Side-chain replacements in an antibody against a PPM-type phosphatase

The target was a PPM-type phosphatase domain-containing protein from Bacteroidota, possibly a single domain of it, and the binder was an antibody Fv.

Target sequence: MISYADAPITFYMYSDGYQDQLGGPMDKKFMRRRFKELLFDIHQEPMSYQYHILEKTLREWMDGRKQLDDILIIGMRLD

Starting heavy and light variable domains: VH: QVQLQQSGADLVRPGASVKLSCTASGFTLTFKPLHWVKQRPEQGLEWIGRILVDISYTKYAPKFQDKATLTADTSSNTAYLQLSSLTSEDTAVYYCGRRVDYSSWGQGTTLTVSS VL: DIVMTQSQKLMSTSVGDRVSITCKASQIVGKFVAWYQQKPGQSPKPLIYLASNRLTGVPDRFTGSGSGTDFTLTINNVQSDDLADYFCLQAKSTTDTFGAGTKLELK

This is the structural model for those sequences.
């Protein structure tokens, strides 16, 4: 779980599926660091827009590979 | 604040190569794709390709596979578009765009290829 | 590659009018279409994502619609500030493709 305490407050709960997804030129995991950087970059956007960015980012990373595990991301904004 | 600053206008001769730059401020280029887009005067947008800078993961449109090379220098937070074997068809404005959604665009670089 | 076709290259209109700019994909793209606005001398700006969602700050007179292969950007009550080029983009593929653009000008 990650939280961002700027106003409004945003936090995330997630399974490992996104960060563990294989892809890229070397068929490696997306990695927790890259995932956290992406969430921080978009956390102030509307949730539907965050979905769009997350979905397209993963799809480009996968580049035709199959999804290895279930992916769950729950984002909440408290205002 | 997030900003992409591109190199200045360039005038080059046919047959030459050119390297255009796009420098990020307010964010690091790593971990997110940077796109390059071509626009000929009064015409549409053509996607050239993208680079994921930290691992040099590139994808090109087929039309640009043999024309364009995308590179980056993480220490200067700068991405580059190299165009080879220039012809008049390469005369255009070139943009860099941030992230899968093109959330920010550079101001564009005008390239003129003329004899 | 998925081809995005904007059949109208130029549309002439008057302030206060309603205009519809169309974009057709060569393959089913679902709702994975975005729209961009480019005013003279400026870089493109995003307007619409996922076919119908406005980005923050985009006036509600801009509406996007469509699914599958046929998409429309509608501008109600056109203002002089809306005179620009408009491009669709398919975001379904791992390679992006834009439409050739539609220029909106005053009669």
């Amino acid at each position: 779980m990650i939280s961002y305490a700027d106003a409004p407050i945003t936090f995330y709960m997630y399974s490992d599926g996104y960060q563990d997804q294989l892809g890229g030129p070397m068929d490696k995991k997306f990695m927790r660091r890259r995932f956290k950087e992406l969430l921080f970059d978009i956390h102030q956007e509307p949730m539907s827009y965050q979905y769009h960015i997350l979905e397209k980012t993963l799809r480009e990373w996968m580049d035709g590979r199959k999804q290895l595990d279930d992916i769950l991301i729950i984002g909440m904004r408290l205002d | 604040q997030v900003q992409l600053q591109q190199s200045g206008a360039d005038l080059v001769r046919p047959g030459a190569s050119v390297k255009l730059s796009c420098t990020a401020s307010g964010f690091t280029l790593t971990f997110k794709p940077l796109h390059w887009v071509k626009q000929r005067p009064e015409q549409g947008l053509e996607w050239i390709g993208r680079i994921l800078v930290d691992i040099s993961y590139t994808k090109y449109a087929p039309k640009f596979q043999d024309k364009a090379t995308l590179t980056a220098d993480t220490s200067s937070n700068t991405a580059y578009l190299q165009l080879s074997s220039l012809t008049s068809e390469d005369t255009a404005v070139y943009y860099c765009g941030r992230r899968v959604d093109y959330s920010s665009w550079g101001q564009g670089t005008t390239l003129t290829v003329s004899s | 590659d998925i081809v995005m076709t904007q059949s109208q290259k130029l549309m002439s209109t008057s302030v206060g009018d309603r205009v519809s700019i169309t974009c057709k994909a060569s393959q089913i793209v679902g709702k994975f279409v975005a729209w961009y606005q480019q005013k003279p001398g400026q870089s493109p700006k995003p307007l619409i994502y996922l076919a119908s969602n406005r980005l923050t700050g985009v006036p509600d007179r801009f509406t996007g619609s469509g699914s599958g292969t046929d998409f429309t950007l509608t501008i109600n009550n056109v203002q002089s500030d809306d005179l620009a080029d408009y491009f669709c983009l398919q975001a379904k593929s791992t390679t992006d493709t834009f439409g050739a653009g539609t220029k909106l000008e005053l009669k």

The site spanned a loop around Pro25 and Met31 and a helical surface from Arg33 to Trp61, where charged residues such as Asp41 and Glu60 lay among nonpolar and aromatic ones. Numbering is sequential along each chain, and antibody residues are marked heavy or light. All structures and binding effects here are model predictions, and experiments might show otherwise. Each step was compared with the template, the best design up to that point.

Step 1 combined heavy I55Y with light A91T, and predicted affinity increased. In CDR-H2, heavy Ile55 had rested against target Pro25 and Trp61, and the larger tyrosine also reached Lys28 and Arg34. In CDR-L3, light Thr91 kept alanine's contacts with target Lys56 and Arg59 and added His52. Either gain could have contributed, and both replacements entered the template.

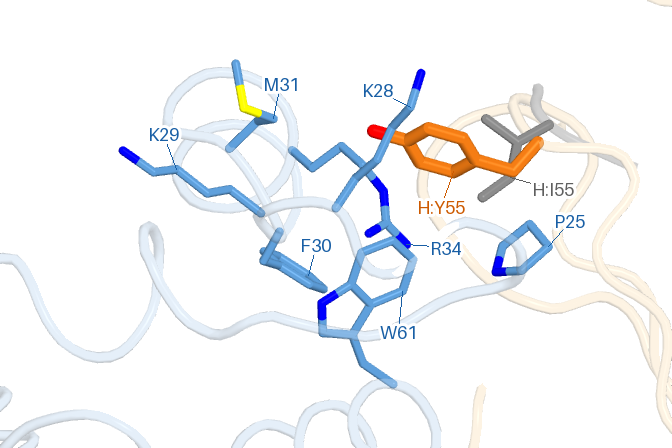
Heavy I55Y, with the old side chain in gray, the new one in orange, and target residues including Pro25, Lys28, Arg34 and Trp61 in blue. Here and below, any dashes link polar atoms that lie close in one sampled model; the description keeps to bonds found in a majority of the models.

Step 2 paired heavy K32I with the reversion light T91A, and the calculation was about indifferent. In CDR-H1, heavy Ile32 lay against target Asp41 as lysine had, while light Ala91 gave up target His52. Nearby, heavy Arg99 gained target Ile42. A benefit and a cost may have cancelled, or both may have been small. The template stayed.

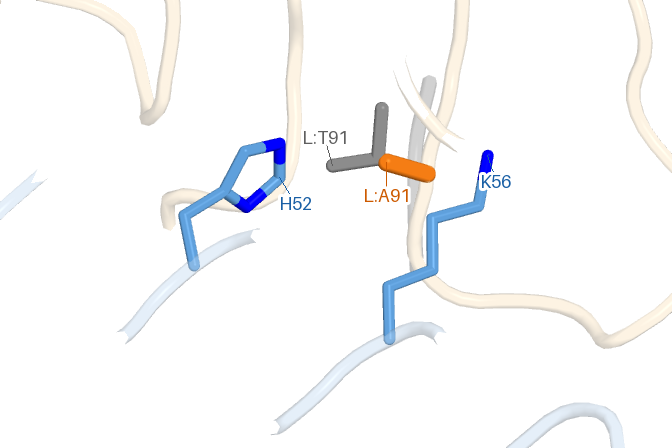
Light T91A beside target His52 and Lys56.

In step 3, heavy D54F was predicted to be harmless but no real help. This CDR-H2 position traded a salt bridge with target Arg34 for nonpolar contact with Met31. Heavy Tyr55 gained a hydrogen bond to the backbone of target Phe30 but left Pro25. The exchange appeared even and was not adopted.

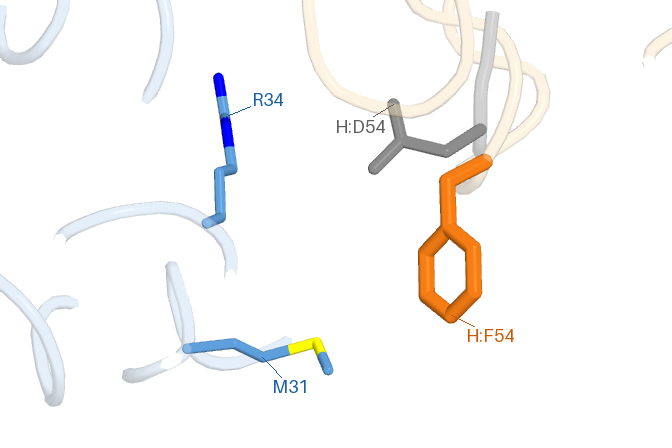
Heavy D54F beside target Met31 and Arg34.

Step 4 introduced heavy Y55E and light L55N, and predicted affinity decreased. Heavy Glu55 formed salt bridges with target Lys28 and Arg34, where the ring had packed. In CDR-L2, light Asn55 hydrogen-bonded to target Tyr49, which leucine had leaned against. Polar groups pay to shed water, so these new bonds may not have repaid the lost packing. Both were discarded.

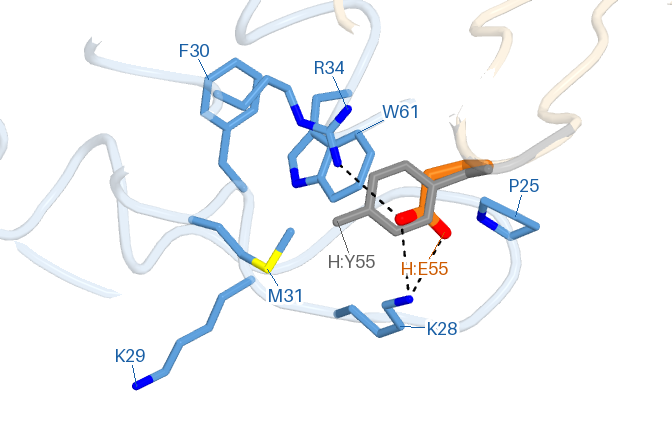
Heavy Y55E among target Pro25, Lys28, Arg34 and Trp61.

Heavy F31I and heavy R50L, in step 5, were strongly disfavored by the calculation. In CDR-H1, heavy Phe31 had covered target Arg33, Arg34 and Glu37, and in CDR-H2, heavy Arg50 had formed a salt bridge with target Glu60. The variant could not be placed reliably on the target, so its contacts were unknown, and it was dropped.

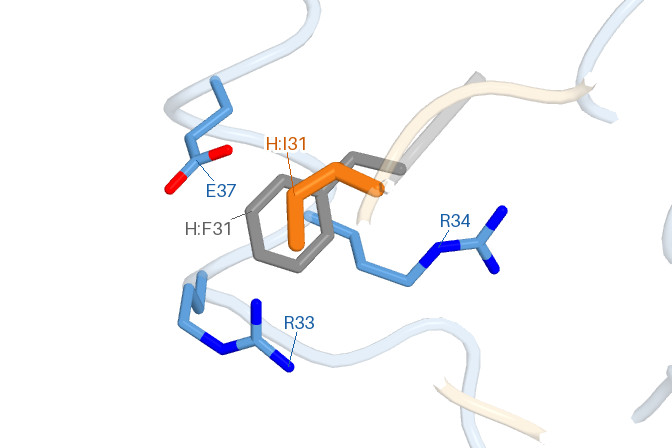
Heavy F31I with target Arg33, Arg34 and Glu37.

Step 6 made light L50I, which left predicted affinity about the same. Leucine at this CDR-L2 position had touched target Tyr51 and His52, and isoleucine kept only His52. The Tyr51 contact seemed to matter little, and the template retained leucine.

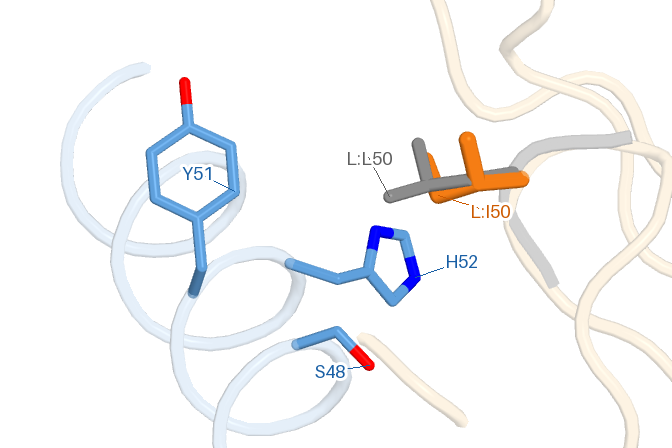
Light L50I near target Ser48, Tyr51 and His52.

With heavy R99F and light N53Y in step 7, predicted affinity was lower. In CDR-H3, heavy Arg99 had formed a salt bridge with target Asp41 and lain along Ile53, whereas phenylalanine only grazed Leu38, Ile42 and Ile53. Neighboring heavy Arg98 also lost its bridge to Asp41. In CDR-L2, light Tyr53 met target Ser48 more fully than asparagine had. Lost charge pairing was a plausible cause, though not isolated, and neither replacement was kept.

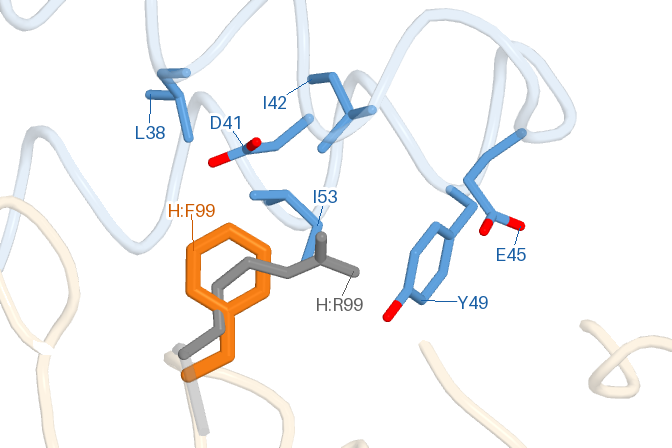
Heavy R99F among target Leu38, Asp41, Ile42 and Ile53.

Light S93R, in step 8, was predicted to be harmful. Both side chains at this CDR-L3 position only brushed target Lys56 and Arg59, so arginine added positive charge near basic residues without gaining a partner. Heavy Arg99 picked up polar contacts, but contacts with target Thr57, Glu60 and Asp63 were lost elsewhere. Repulsion may have shifted the fit, and serine stayed.

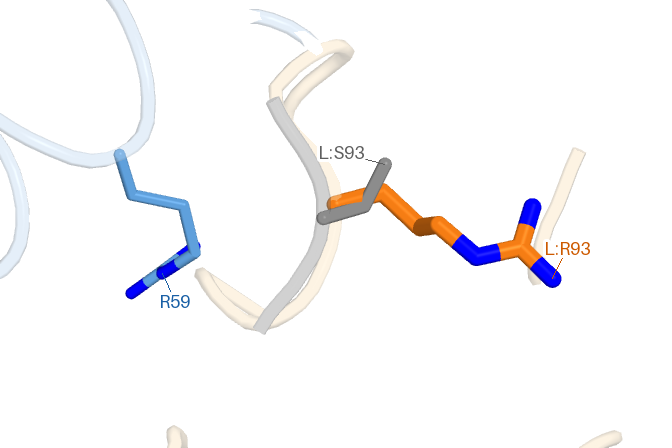
Light S93R next to target Arg59.

Step 9 joined heavy D54F with heavy K59Y, and the pair was superior by the score. Heavy Phe54 again met target Met31. Also in CDR-H2, heavy Tyr59 exchanged lysine's salt bridge with target Asp63 for contact with Pro25, and proline often sits well against an aromatic face. Heavy Tyr55 left Pro25 and gained hydrogen bonds to target Arg34 and the backbone of Lys29 and Phe30. Since D54F alone had been neutral, the gain probably came from K59Y or from the pairing. Both were carried forward.

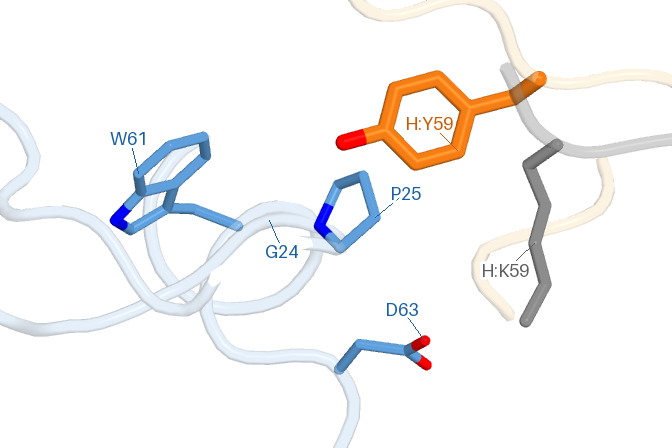
Heavy K59Y near target Gly24, Pro25, Trp61 and Asp63.

In step 10, heavy K32L was favored by the calculation. Lysine had lain against target Asp41 without forming a salt bridge, and leucine kept that contact. Heavy Arg99 gained target Ile42 and a bridge to Glu45, and heavy Phe54 reached target Arg34, although contacts with Met26 and Ser48 were trimmed. Removing an unpaired charge may have let the neighbors settle, an effect that isoleucine could have shared in step 2 if the accompanying reversion masked it. Leucine joined the template.

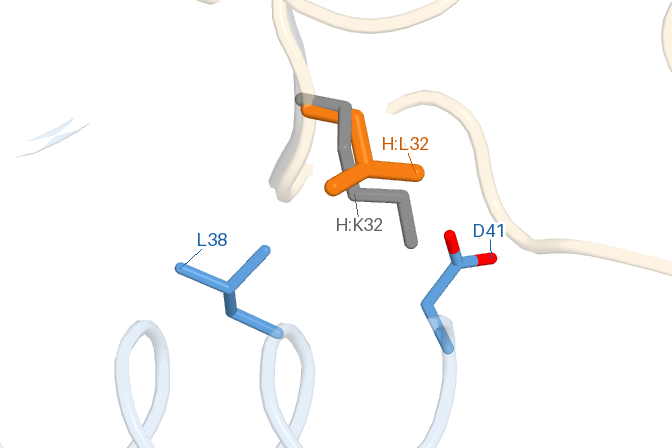
Heavy K32L beside target Leu38 and Asp41.

Step 11 tried light L55F, and predicted affinity decreased sharply. Phenylalanine met target Tyr49 just as leucine had. Some contacts appeared elsewhere, while heavy Arg50 lost packing against target Glu60 and heavy Arg99 left Ile42. The bulkier ring may have nudged the antibody, but the contacts did not explain so large a drop. Leucine remained.

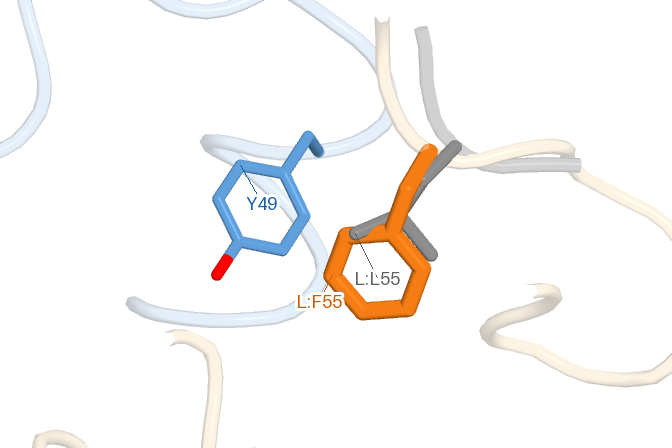
Light L55F against target Tyr49.

Heavy L32M with heavy R50G, in step 12, was far inferior by the score. Heavy Met32 extended beyond target Asp41 to Glu37 and Leu38. Heavy Gly50, however, lost the salt bridge with target Glu60 and made no lasting contact, while heavy Leu52 and Tyr57 lost contacts with target Trp61, Gly24 and Met26. Losing the arginine seemed the likelier cause, and the template was unchanged.

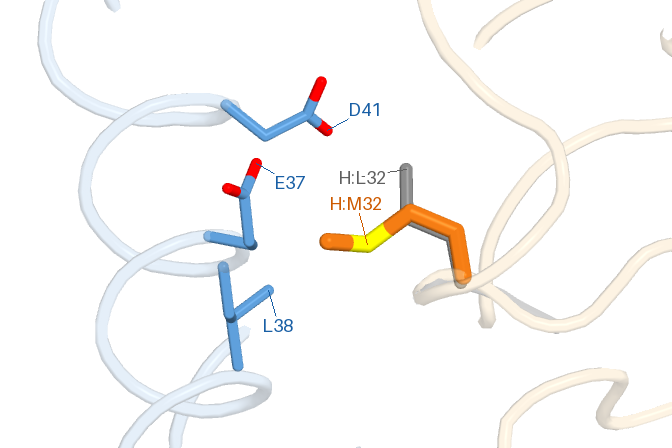
Heavy L32M with target Glu37, Leu38 and Asp41.

In step 13, heavy R99Y was predicted to be very harmful. Arginine had paired its charged tip with target Asp41 and Glu45 while touching Ile42 and Ile53. No trustworthy binding arrangement emerged with tyrosine. As with phenylalanine, a neutral ring apparently could not fill this double role, and arginine stayed.

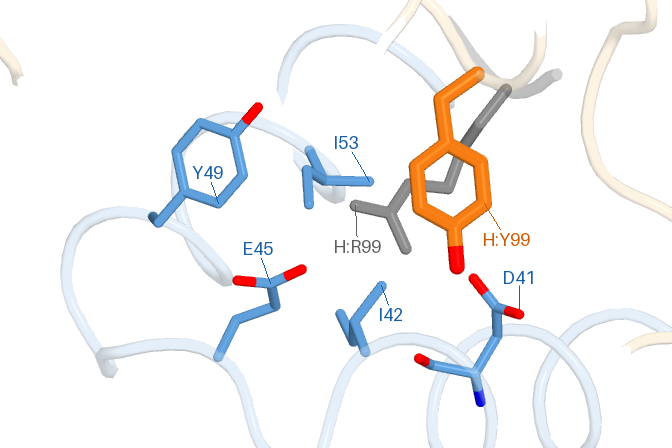
Heavy R99Y, laid onto the template's pose, near target Asp41, Ile42, Glu45 and Ile53.

Step 14 made light F32H, and predicted affinity hardly moved. In this template, the CDR-L1 phenylalanine lay against target Arg59. Histidine preserved that contact and added a hydrogen bond to it. Either flat ring seemed adequate, and phenylalanine was retained.

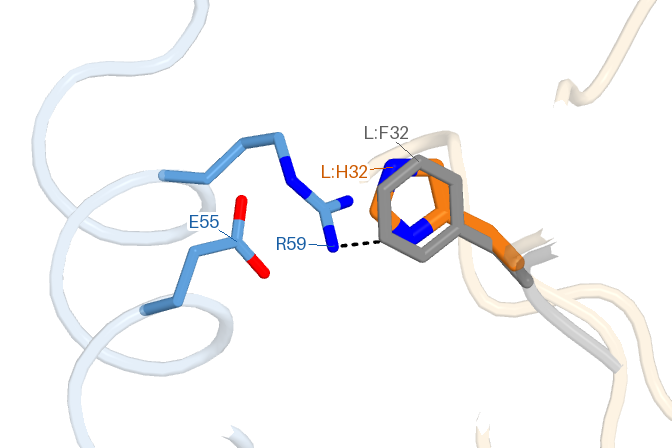
Light F32H beside target Glu55 and Arg59.

With heavy R50N and light F32V in step 15, predicted affinity was much lower. Heavy Asn50 no longer held target Glu60, light Thr94 also lost contact with it, and light Val32 scarcely reached target Arg59. Both shorter side chains gave up a partner, so the cost could not be assigned to either, and both were discarded.

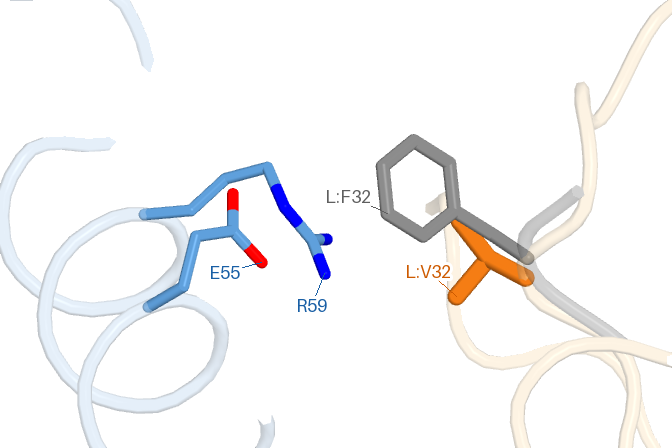
Light F32V beside target Glu55 and Arg59.

The best design was the template from step 10, carrying heavy K32L, D54F, I55Y and K59Y and light A91T. Its interface was modelled with confidence, and its predicted affinity was far higher than at the start.

Final sequences: VH: QVQLQQSGADLVRPGASVKLSCTASGFTLTFLPLHWVKQRPEQGLEWIGRILVFYSYTYYAPKFQDKATLTADTSSNTAYLQLSSLTSEDTAVYYCGRRVDYSSWGQGTTLTVSS VL: DIVMTQSQKLMSTSVGDRVSITCKASQIVGKFVAWYQQKPGQSPKPLIYLASNRLTGVPDRFTGSGSGTDFTLTINNVQSDDLADYFCLQTKSTTDTFGAGTKLELK

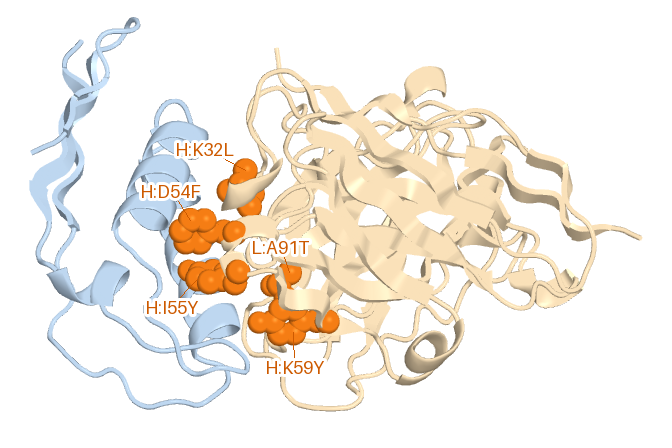
The final complex, with the target in pale blue, the antibody in pale orange, and side chains that differ from the start as orange spheres.

Against this target, the predictions favored arginines facing the acidic helical surface. The clearest case was heavy Arg99, which paired with target Asp41 and Glu45, with heavy Arg98 alongside. Heavy Arg50 at target Glu60 also appeared important, since every variant lacking it fared far worse, although each carried a second replacement. Around target Pro25, Met31, Arg34 and Trp61, the favored designs placed aromatic rings at heavy 54, 55 and 59, even at the cost of salt bridges.

The predictions also favored leucine over lysine at heavy 32, and leucine at light 55 against target Tyr49. The best design retained heavy Phe31 over target Arg33, Arg34 and Glu37, heavy Val100 and Asp101 along target Ile53, and light Thr91 at target Lys56, though none was tested alone. Light 50 tolerated isoleucine, and light 32 tolerated histidine. The replacements to avoid, by these calculations, were rings at heavy 99, phenylalanine at light 55, arginine at light 93 and, probably, giving up the arginine at heavy 50.